# An antibody Fv against a YolD-like protein

The binder covered a helix, a loop and neighbouring strand residues on a YolD-like protein from Oceanobacillus. The helix offered tyrosine, histidine and lysine, while the loop carried a tryptophan beside several acidic residues. The structures and binding effects described here, however plausible, are predictions rather than measurements.

Target: MQKPVLDLDQLEYNGSMIYDAHKQRREVRIKYFDNEFKEITCSIIKPMSVWDMDIKCSNSEGEIEMPFNWVVQVESV

Starting Fv: VH: QITLKESGPTLVKPTQTLTLTCTFSGFSLSTSPVTVSWIRQPPGKALEWLALISAKDVKRNNPSLKSRLTVTKDTSKNQVVLTMTNMDPVDTATYYCARVKDIKGIDYWGQGTLVTVSS VL: DIQMTQSPSSLSTSVGDRVTITCRASQGIIGYLAWYQQKPGKAPKLLIYEADILESGVASRFSGSGSGTDFTFTISSLQPEDVATYFCQQSSSREITFGQGTKLEIK

The two are predicted to dock like this:
């Protein structure tokens, strides 16, 4: 399977959704690509920053940290 | 008690290379990985971000100074080093190293060291 | 290249007054905006991060707000110890930029 290539608008939207969910303490559904498409519903504990291109999220199963460039889509729950 | 201390020359001649070392006390760069940034402030002027090295060794340089700056980290010595080439009198400033923590911004600053560039 | 423009460049007002300082970004930013206080001869001190979150140990008279391009820093009731220069700082996915500063004095 190939990783989808996101345009700049989608990357900005994904970043904004993650930041907004973090600020509002709202859960999101993250679709991401890690050798295959995967999905997680989680709270954002660390959104992306200029020096750390990873995000960290958590749910009842634990914490996961992933590179922002794995994120394909972010949806409201 | 976390401290950062800048060390290096306080007087540099034009065209020389400046090397500054930031030494950390009160935590370990190897066990508590954080982003370290270099920032300068010319006398009476605004702060200018120079460069950083992230907890994951990602390096970022100010685009206007990119080719002049090198940042490296030596976790065994608990140190981060800035090298800035081709110094000029306009580079006279107080140089700070700083710890950047996640989305919080800069939570610890060194005391700063004034570097004067003159003949 | 994101520029941060602060307004005003200087301000002189009275103890107890409300102080408002603004930062405007040259383009929309994702909200890692911080505010710093710097007293003469000292390194800056972090007051506010993520535009509106007060740093631990910072007095409650300080606050921040804003998003996108327009950000505001407020001191609800100016105290003598608040004489300083105040800076905003943005962190985007590409660079870190500081505002030029606002020098705050008491009449």
């Amino acid at each position: 399977m190939q990783k989808p290539v996101l345009d700049l608008d989608q990357l900005e939207y994904n970043g904004s959704m993650i930041y907004d969910a973090h600020k509002q303490r709202r859960e999101v559904r993250i679709k991401y690509f890690d050798n295959e498409f995967k999905e997680i519903t989680c709270s954002i504990i660390k959104p992306m920053s200029v020096w750390d291109m990873d995000i960290k999220c958590s749910n009842s199963e634990g914490e996961i940290e992933m590179p922002f460039n794995w994120v394909v889509q972010v949806e409201s729950v | 008690q976390i401290t950062l201390k800048e060390s290096g020359p306080t007087l540099v001649k034009p065209t020389q290379t400046l090397t500054l070392t930031c030494t950390f006390s009160g935590f370990s760069l190897s066990t508590s990985p954080v982003t370290v940034s270099w920032i300068r402030q010319p006398p009476g002027k605004a702060l200018e971000w120079l460069a950083l090295i992230s907890a994951k060794d990602v390096k970022r340089n100010n685009p206007s100074l990119k080719s002049r700056l090198t940042v490296t980290k030596d976790t065994s010595k608990n140190q981060v080093v800035l090298t800035m080439t081709n110094m000029d009198p306009v580079d006279t400033a107080t140089y700070y190293c700083a710890r950047v923590k996640d989305i919080k911004g800069i939570d610890y600053w060194g005391q700063g060291t004034l570097v004067t560039v003159s003949s | 290249d994101i520029q941060m423009t602060q307004s005003p460049s200087s301000l002189s007002t009275s103890v107890g007054d409300r102080v408002t300082i603004t930062c405007r970004a040259s383009q929309g930013i994702i909200g890692y905006l911080a505010w710093y206080q710097q007293k003469p001869g000292k390194a800056p001190k972090l007051l506010i991060y993520e535009a509106d979150i007060l740093e631990s140990g910072v007095a409650s008279r300080f606050s921040g707000s804003g998003s996108g391009t327009d950000f505001t820093f407020t001191i609800s009731s100016l105290q003598p110890e608040d004489v300083a220069t105040y800076f905003c700082q943005q962190s985007s996915s590409r660079e870190i930029t500081f505002g030029q500063g606002t020098k705050l004095e008491i009449k």

H: and L: mark the binder's heavy and light chains, each numbered sequentially, and unprefixed residues belong to the target. Each design was made from, and compared with, the best so far, called the parent.

## The light chain and the helix

The first design changed L:isoleucine 30 and L:glycine 31 to leucine in CDR-L1, and L:isoleucine 53 to valine in CDR-L2. Modelled with the target, it was seemingly a weaker binder. Originally, L:Ile30 lay against Tyr19, the L:Gly31 backbone hydrogen-bonded to it, and L:Ile53 grazed Lys23. The mutant could not be placed reliably, so its contacts were unknown.

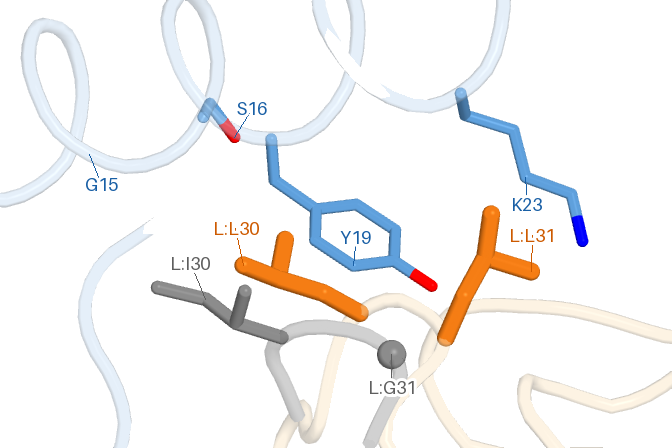
L:glycine 31 and L:isoleucine 30 to leucine near Tyr19, with old side chains gray, new ones orange and target residues blue. These views use one predicted model apiece and draw its polar contacts as dashes; the text counts only contacts that most of the models share.

With H:valine 100 to tyrosine in CDR-H3, L:isoleucine 30 to leucine, and L:isoleucine 96 to methionine in CDR-L3, predicted binding was enhanced. H:Tyr100 kept the Trp51 contact and L:Leu30 reached Ser16 as well as Tyr19, while L:Met96 let go of Val50 and Trp51. Broader packing at the first two positions may have helped. All three mutations were carried forward.

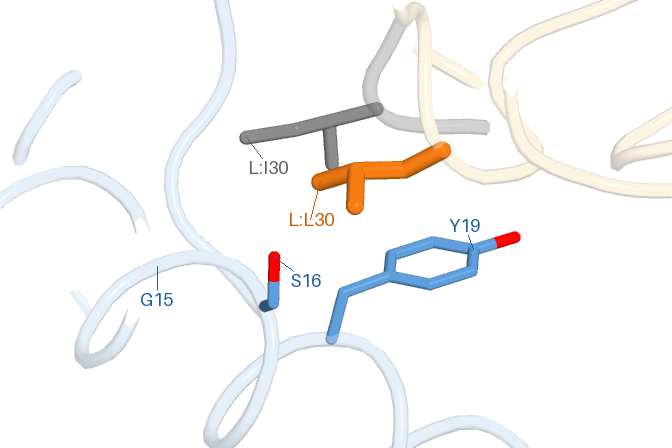
L:isoleucine 30 to leucine beside Ser16 and Tyr19.

Combining H:leucine 52 to tyrosine in CDR-H2, L:leucine 30 to aspartate and L:tyrosine 32 to phenylalanine was detrimental to predicted binding. H:Tyr52 still met Trp51, but L:Asp30 lost Ser16, and L:Phe32 lacked the hydroxyl that had bonded to the Met48 backbone. Either loss could have mattered.

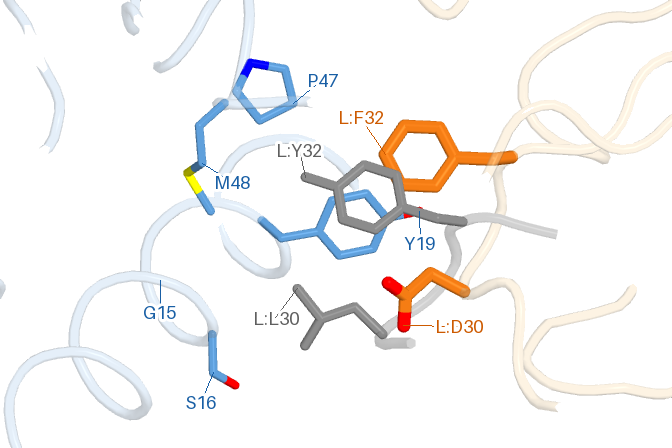
L:tyrosine 32 to phenylalanine and L:leucine 30 to aspartate, with Ser16, Tyr19 and Met48.

## Around the tryptophan loop

Our model estimated that H:lysine 101 to aspartate boosted binding, making this design the parent. Neither residue touched the target steadily, so the charge reversal probably acted indirectly. Neighbouring H:Asp102 gained a salt bridge to Lys46, H:Trp49 met Trp51 and H:Ser54 bonded to Asp52, although contacts with Pro47 and Met48 were lost.

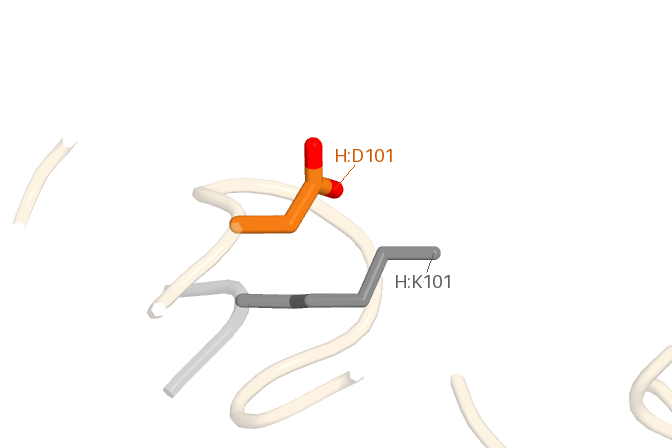
H:lysine 101 to aspartate, with no target residue close enough to draw.

For L:arginine 94 to isoleucine, in CDR-L3, the model reported greatly impaired binding. Arginine had lain against Val50, Trp51 and Met53 and hydrogen-bonded to the backbone of the first two. Isoleucine, whose side chain cannot donate hydrogen bonds, retained only the Val50 packing, which likely explained the drop.

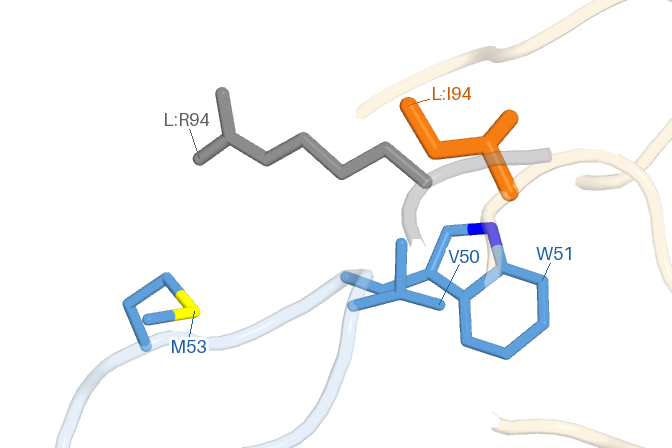
L:arginine 94 to isoleucine beside Val50, Trp51 and Met53.

The next design combined H:valine 58 to asparagine, H:lysine 104 to tyrosine and L:arginine 94 to isoleucine. In the modelled complex it seemed a stronger binder, and it became the parent. L:Ile94 again surrendered arginine's bonds. However, H:Asn58 bonded to the Trp51 backbone where valine had only brushed the loop, and H:Tyr104 reached His22 where lysine had no steady partner. Together, the heavy-chain mutations apparently offset or removed the cost of isoleucine.

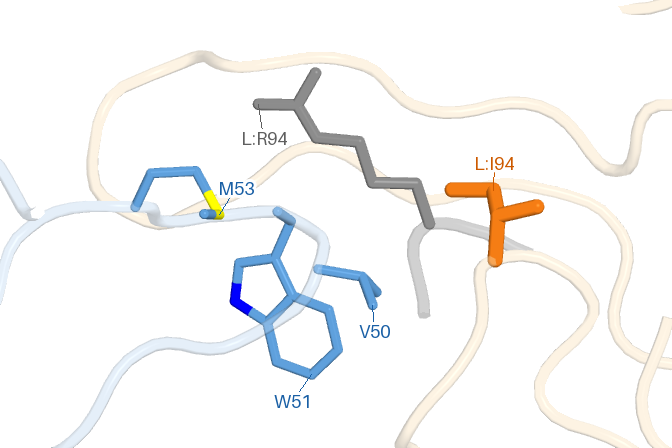
L:arginine 94 to isoleucine, shown with Val50, Trp51 and Met53.

With H:isoleucine 103 to proline, L:isoleucine 53 to threonine and L:glutamate 95 to glutamine, computed binding was enhanced, and all three were kept. H:Ile103 had touched Lys46, Pro47, Ser49 and Trp51, whereas proline settled on Pro47 and Met48. In CDR-H2, H:Ser54 and H:Asn58 gained hydrogen bonds to Asp52, and H:Arg60 to the Trp51 backbone. Proline may have stiffened CDR-H3, but the light-chain mutations, despite scant contact, could also have contributed.

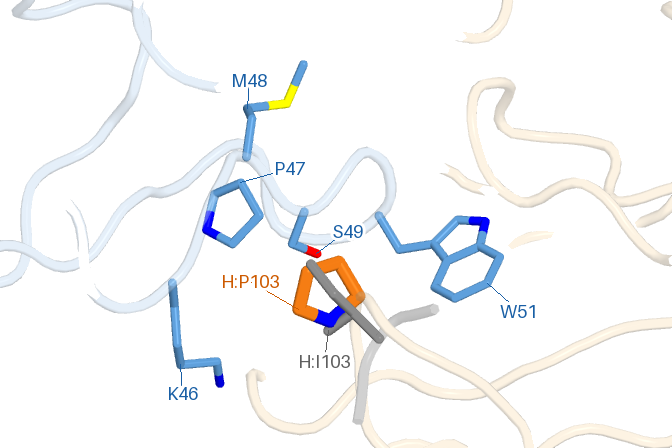
H:isoleucine 103 to proline near Pro47, Met48 and Trp51.

## Tyr19, Lys23 and the heavy-chain loops

As far as predicted binding went, L:glycine 31 to alanine was strongly detrimental. The backbone bond to Tyr19 survived, but L:Leu30 lost Ser16 and L:Glu50 lost its hydrogen bond to Tyr19. Even a methyl group seemed to disturb this region, consistent with the earlier design carrying leucine here.

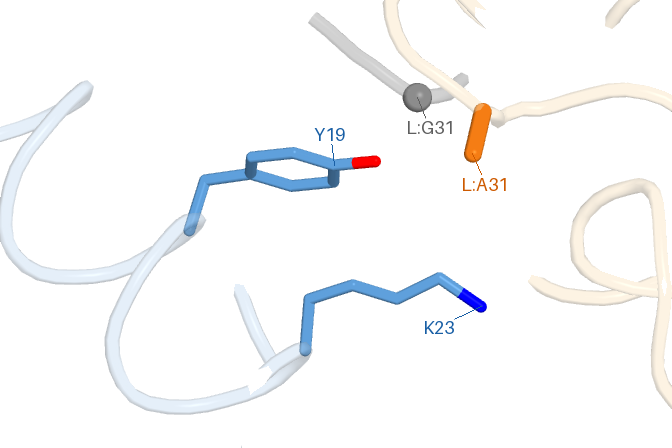
L:glycine 31 to alanine beside Tyr19 and Lys23.

Our model estimated that H:arginine 60 to tyrosine, H:tyrosine 104 to lysine and L:aspartate 52 to glutamate together diminished binding. H:Tyr60 kept the bond to Trp51 and added packing. However, H:Lys104 gave up the parent's contacts with Pro47 and the Ile45 backbone, and the longer L:Glu52 lost the Lys23 salt bridge. Conserving a charge did not conserve its pairing.

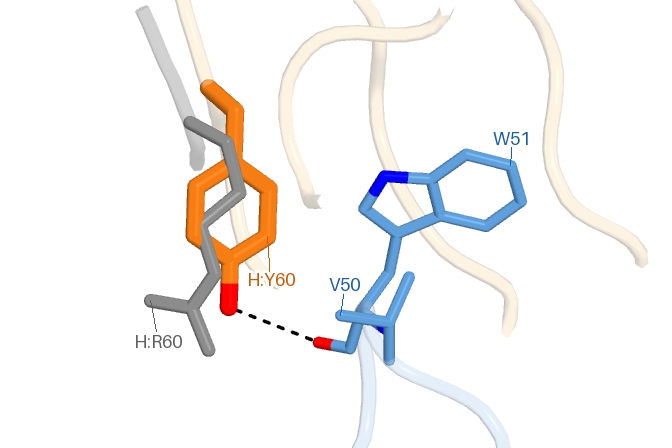
H:arginine 60 to tyrosine beside Val50 and Trp51.

For H:arginine 60 to isoleucine, H:tyrosine 100 to leucine and L:glutamate 50 to leucine, the model reported essentially unaltered binding, so the parent stayed. L:Leu50 lost glutamate's hydrogen bonds to Tyr19 and His22. H:Ile60 traded its bond to Trp51 for packing, and H:Leu100 stayed against that residue. Nonpolar contact may have balanced the polar losses.

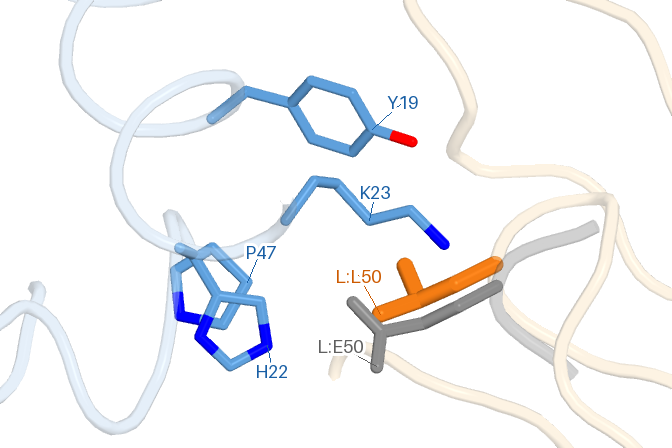
L:glutamate 50 to leucine among Tyr19, His22 and Lys23.

## CDR-L3 and CDR-H3 at the loop

The design with H:tyrosine 100 to valine, L:serine 93 to leucine and L:isoleucine 94 to arginine seemed a far weaker binder when modelled. The small H:Val100 scarcely reached Trp51, and L:Leu93 lost serine's faint contacts. L:Arg94 rested on Val50 and Trp51 without the backbone bond to Trp51 that isoleucine made in this parent. Restoring arginine did not restore its earlier hydrogen bonds.

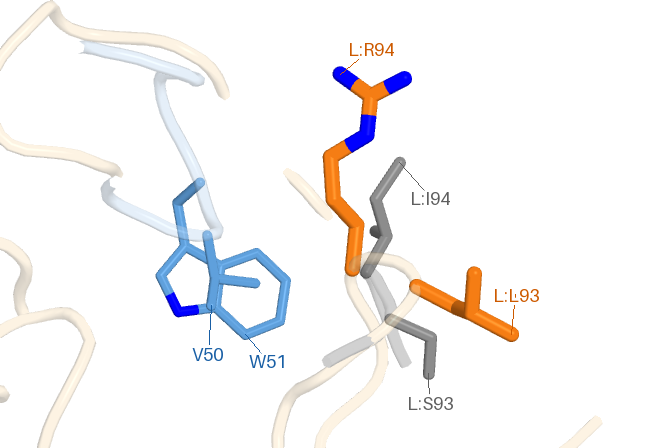
L:isoleucine 94 to arginine and L:serine 93 to leucine near Val50 and Trp51.

With H:arginine 60 to tyrosine, H:aspartate 102 to tyrosine and L:leucine 30 to serine, predicted binding was greatly diminished. H:Tyr102 spread along the loop and removed a negative charge near Asp52, but forfeited hydrogen bonds to Lys46 and Ser49. The shorter L:Ser30 lost Ser16. Extra aromatic packing, including H:Tyr60 on Trp51, apparently could not compensate.

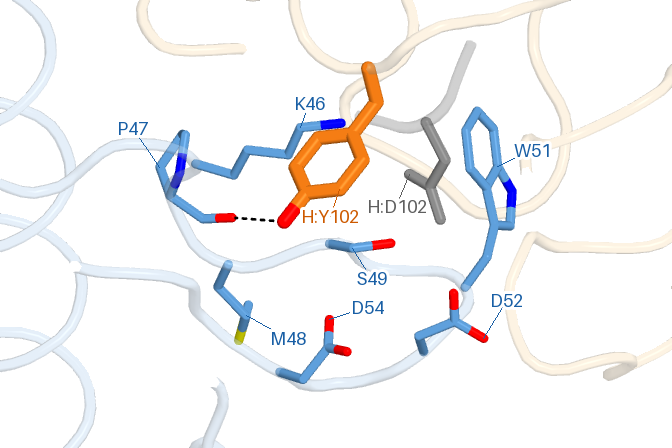
H:aspartate 102 to tyrosine near Lys46, Ser49, Trp51 and Asp52.

In the prediction, L:serine 92 to methionine was detrimental to binding. Both residues only skimmed Val50, and although L:Glu50 stopped packing against His22, the contacts offered no clear explanation.

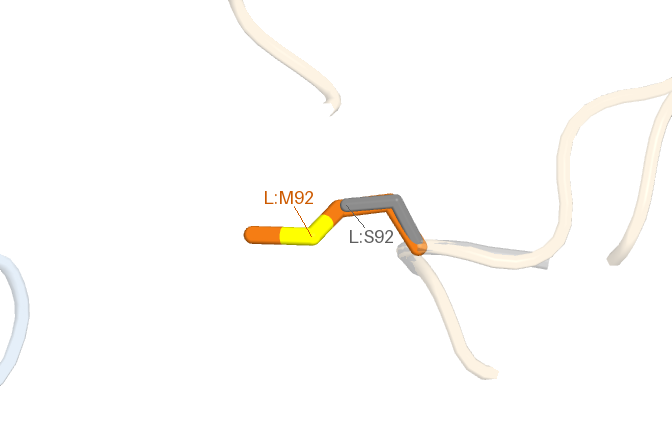
L:serine 92 to methionine, with no target residue near enough to show.

Our model estimated that H:asparagine 58 to threonine, H:arginine 60 to glutamate and L:isoleucine 94 to arginine sharply diminished binding. H:Thr58 kept the Asp52 bond, and L:Arg94 added one to the Trp51 backbone. H:Glu60 lost its bond to Trp51 and brought negative charge toward an acidic region, making it a plausible but unproven cause.

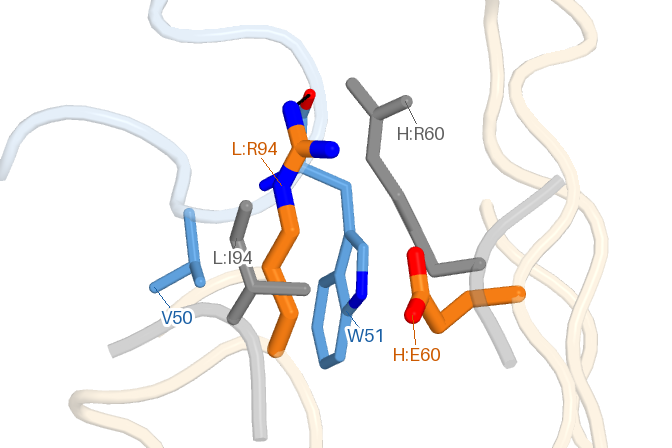
L:isoleucine 94 to arginine and H:arginine 60 to glutamate around Val50 and Trp51.

For L:isoleucine 94 to phenylalanine, the model reported severely impaired binding. The ring touched Trp51 and Met53, but the backbone bond to Trp51 disappeared, as did bonds from H:Asp102 to Ser49 and H:Tyr104 to Ile45. Its bulk may have shifted the target loop against the heavy chain.

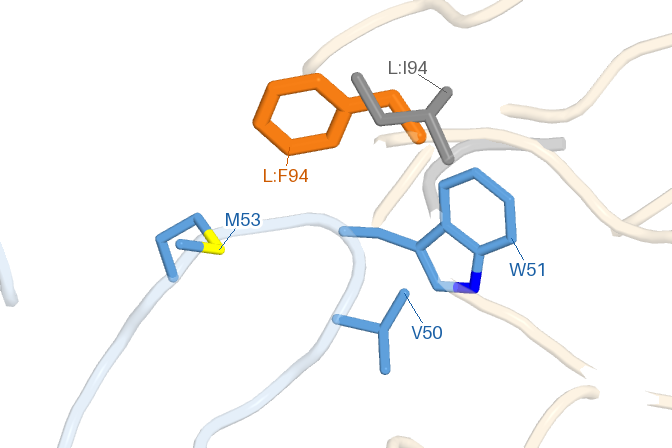
L:isoleucine 94 to phenylalanine beside Val50, Trp51 and Met53.

Modelled with the target, the design carrying H:tyrosine 104 to tryptophan, L:aspartate 52 to tyrosine and L:isoleucine 94 to tyrosine seemed a much weaker binder. H:Trp104 lay on Lys46 and Pro47 without the Ile45 bond, L:Tyr52 lost the Lys23 salt bridge, and L:Tyr94 hardly met Trp51. Each position thus lost a polar contact.

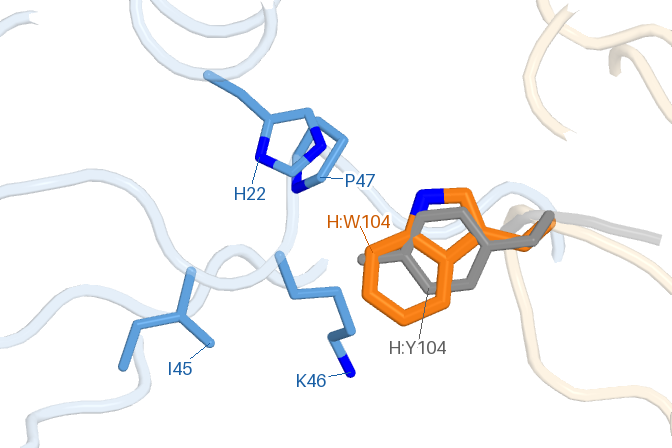
H:tyrosine 104 to tryptophan near His22, Ile45, Lys46 and Pro47.

## The whole interface

The seventh design was the best overall, with far better predicted binding than the start. It carried H:Asn58, H:Tyr100, H:Asp101, H:Pro103, H:Tyr104, L:Leu30, L:Thr53, L:Ile94, L:Gln95 and L:Met96.

Final Fv: VH: QITLKESGPTLVKPTQTLTLTCTFSGFSLSTSPVTVSWIRQPPGKALEWLALISAKDNKRNNPSLKSRLTVTKDTSKNQVVLTMTNMDPVDTATYYCARYDDPYGIDYWGQGTLVTVSS VL: DIQMTQSPSSLSTSVGDRVTITCRASQGILGYLAWYQQKPGKAPKLLIYEADTLESGVASRFSGSGSGTDFTFTISSLQPEDVATYFCQQSSSIQMTFGQGTKLEIK

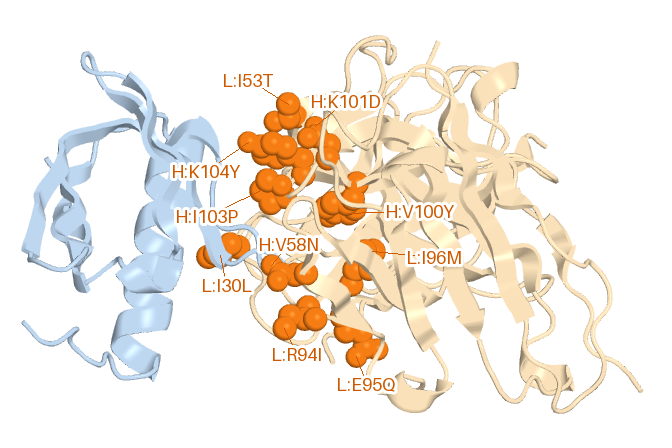
The final complex, with the target pale blue, the binder pale orange and side chains that differ from the start as orange spheres.

The predictions favored enclosing Trp51 with hydrophobic side chains (H:Leu52, H:Tyr100, L:Ile94 and L:Met96) and supplying polar partners nearby. H:Ser54 and H:Asn58 served Asp52, H:Lys56 paired with Asp54 and Glu65, and H:Asp102 bonded to Ser49. H:Pro103 and H:Tyr104 covered Pro47, and aspartate was preferred to lysine at H:101. Along the helix, the favored arrangement had leucine at L:30, glycine at L:31, tyrosine at L:32 and a short acid at L:52 for Lys23.

Single mutations argued against alanine at L:31, methionine at L:92 and phenylalanine at L:94, where the choice between arginine and isoleucine seemed to depend on the surrounding residues. Less certainly, because the mutations came in groups, the predictions disfavored an acid at H:60, a small side chain at H:100, and larger rings that displaced hydrogen bonds or salt bridges.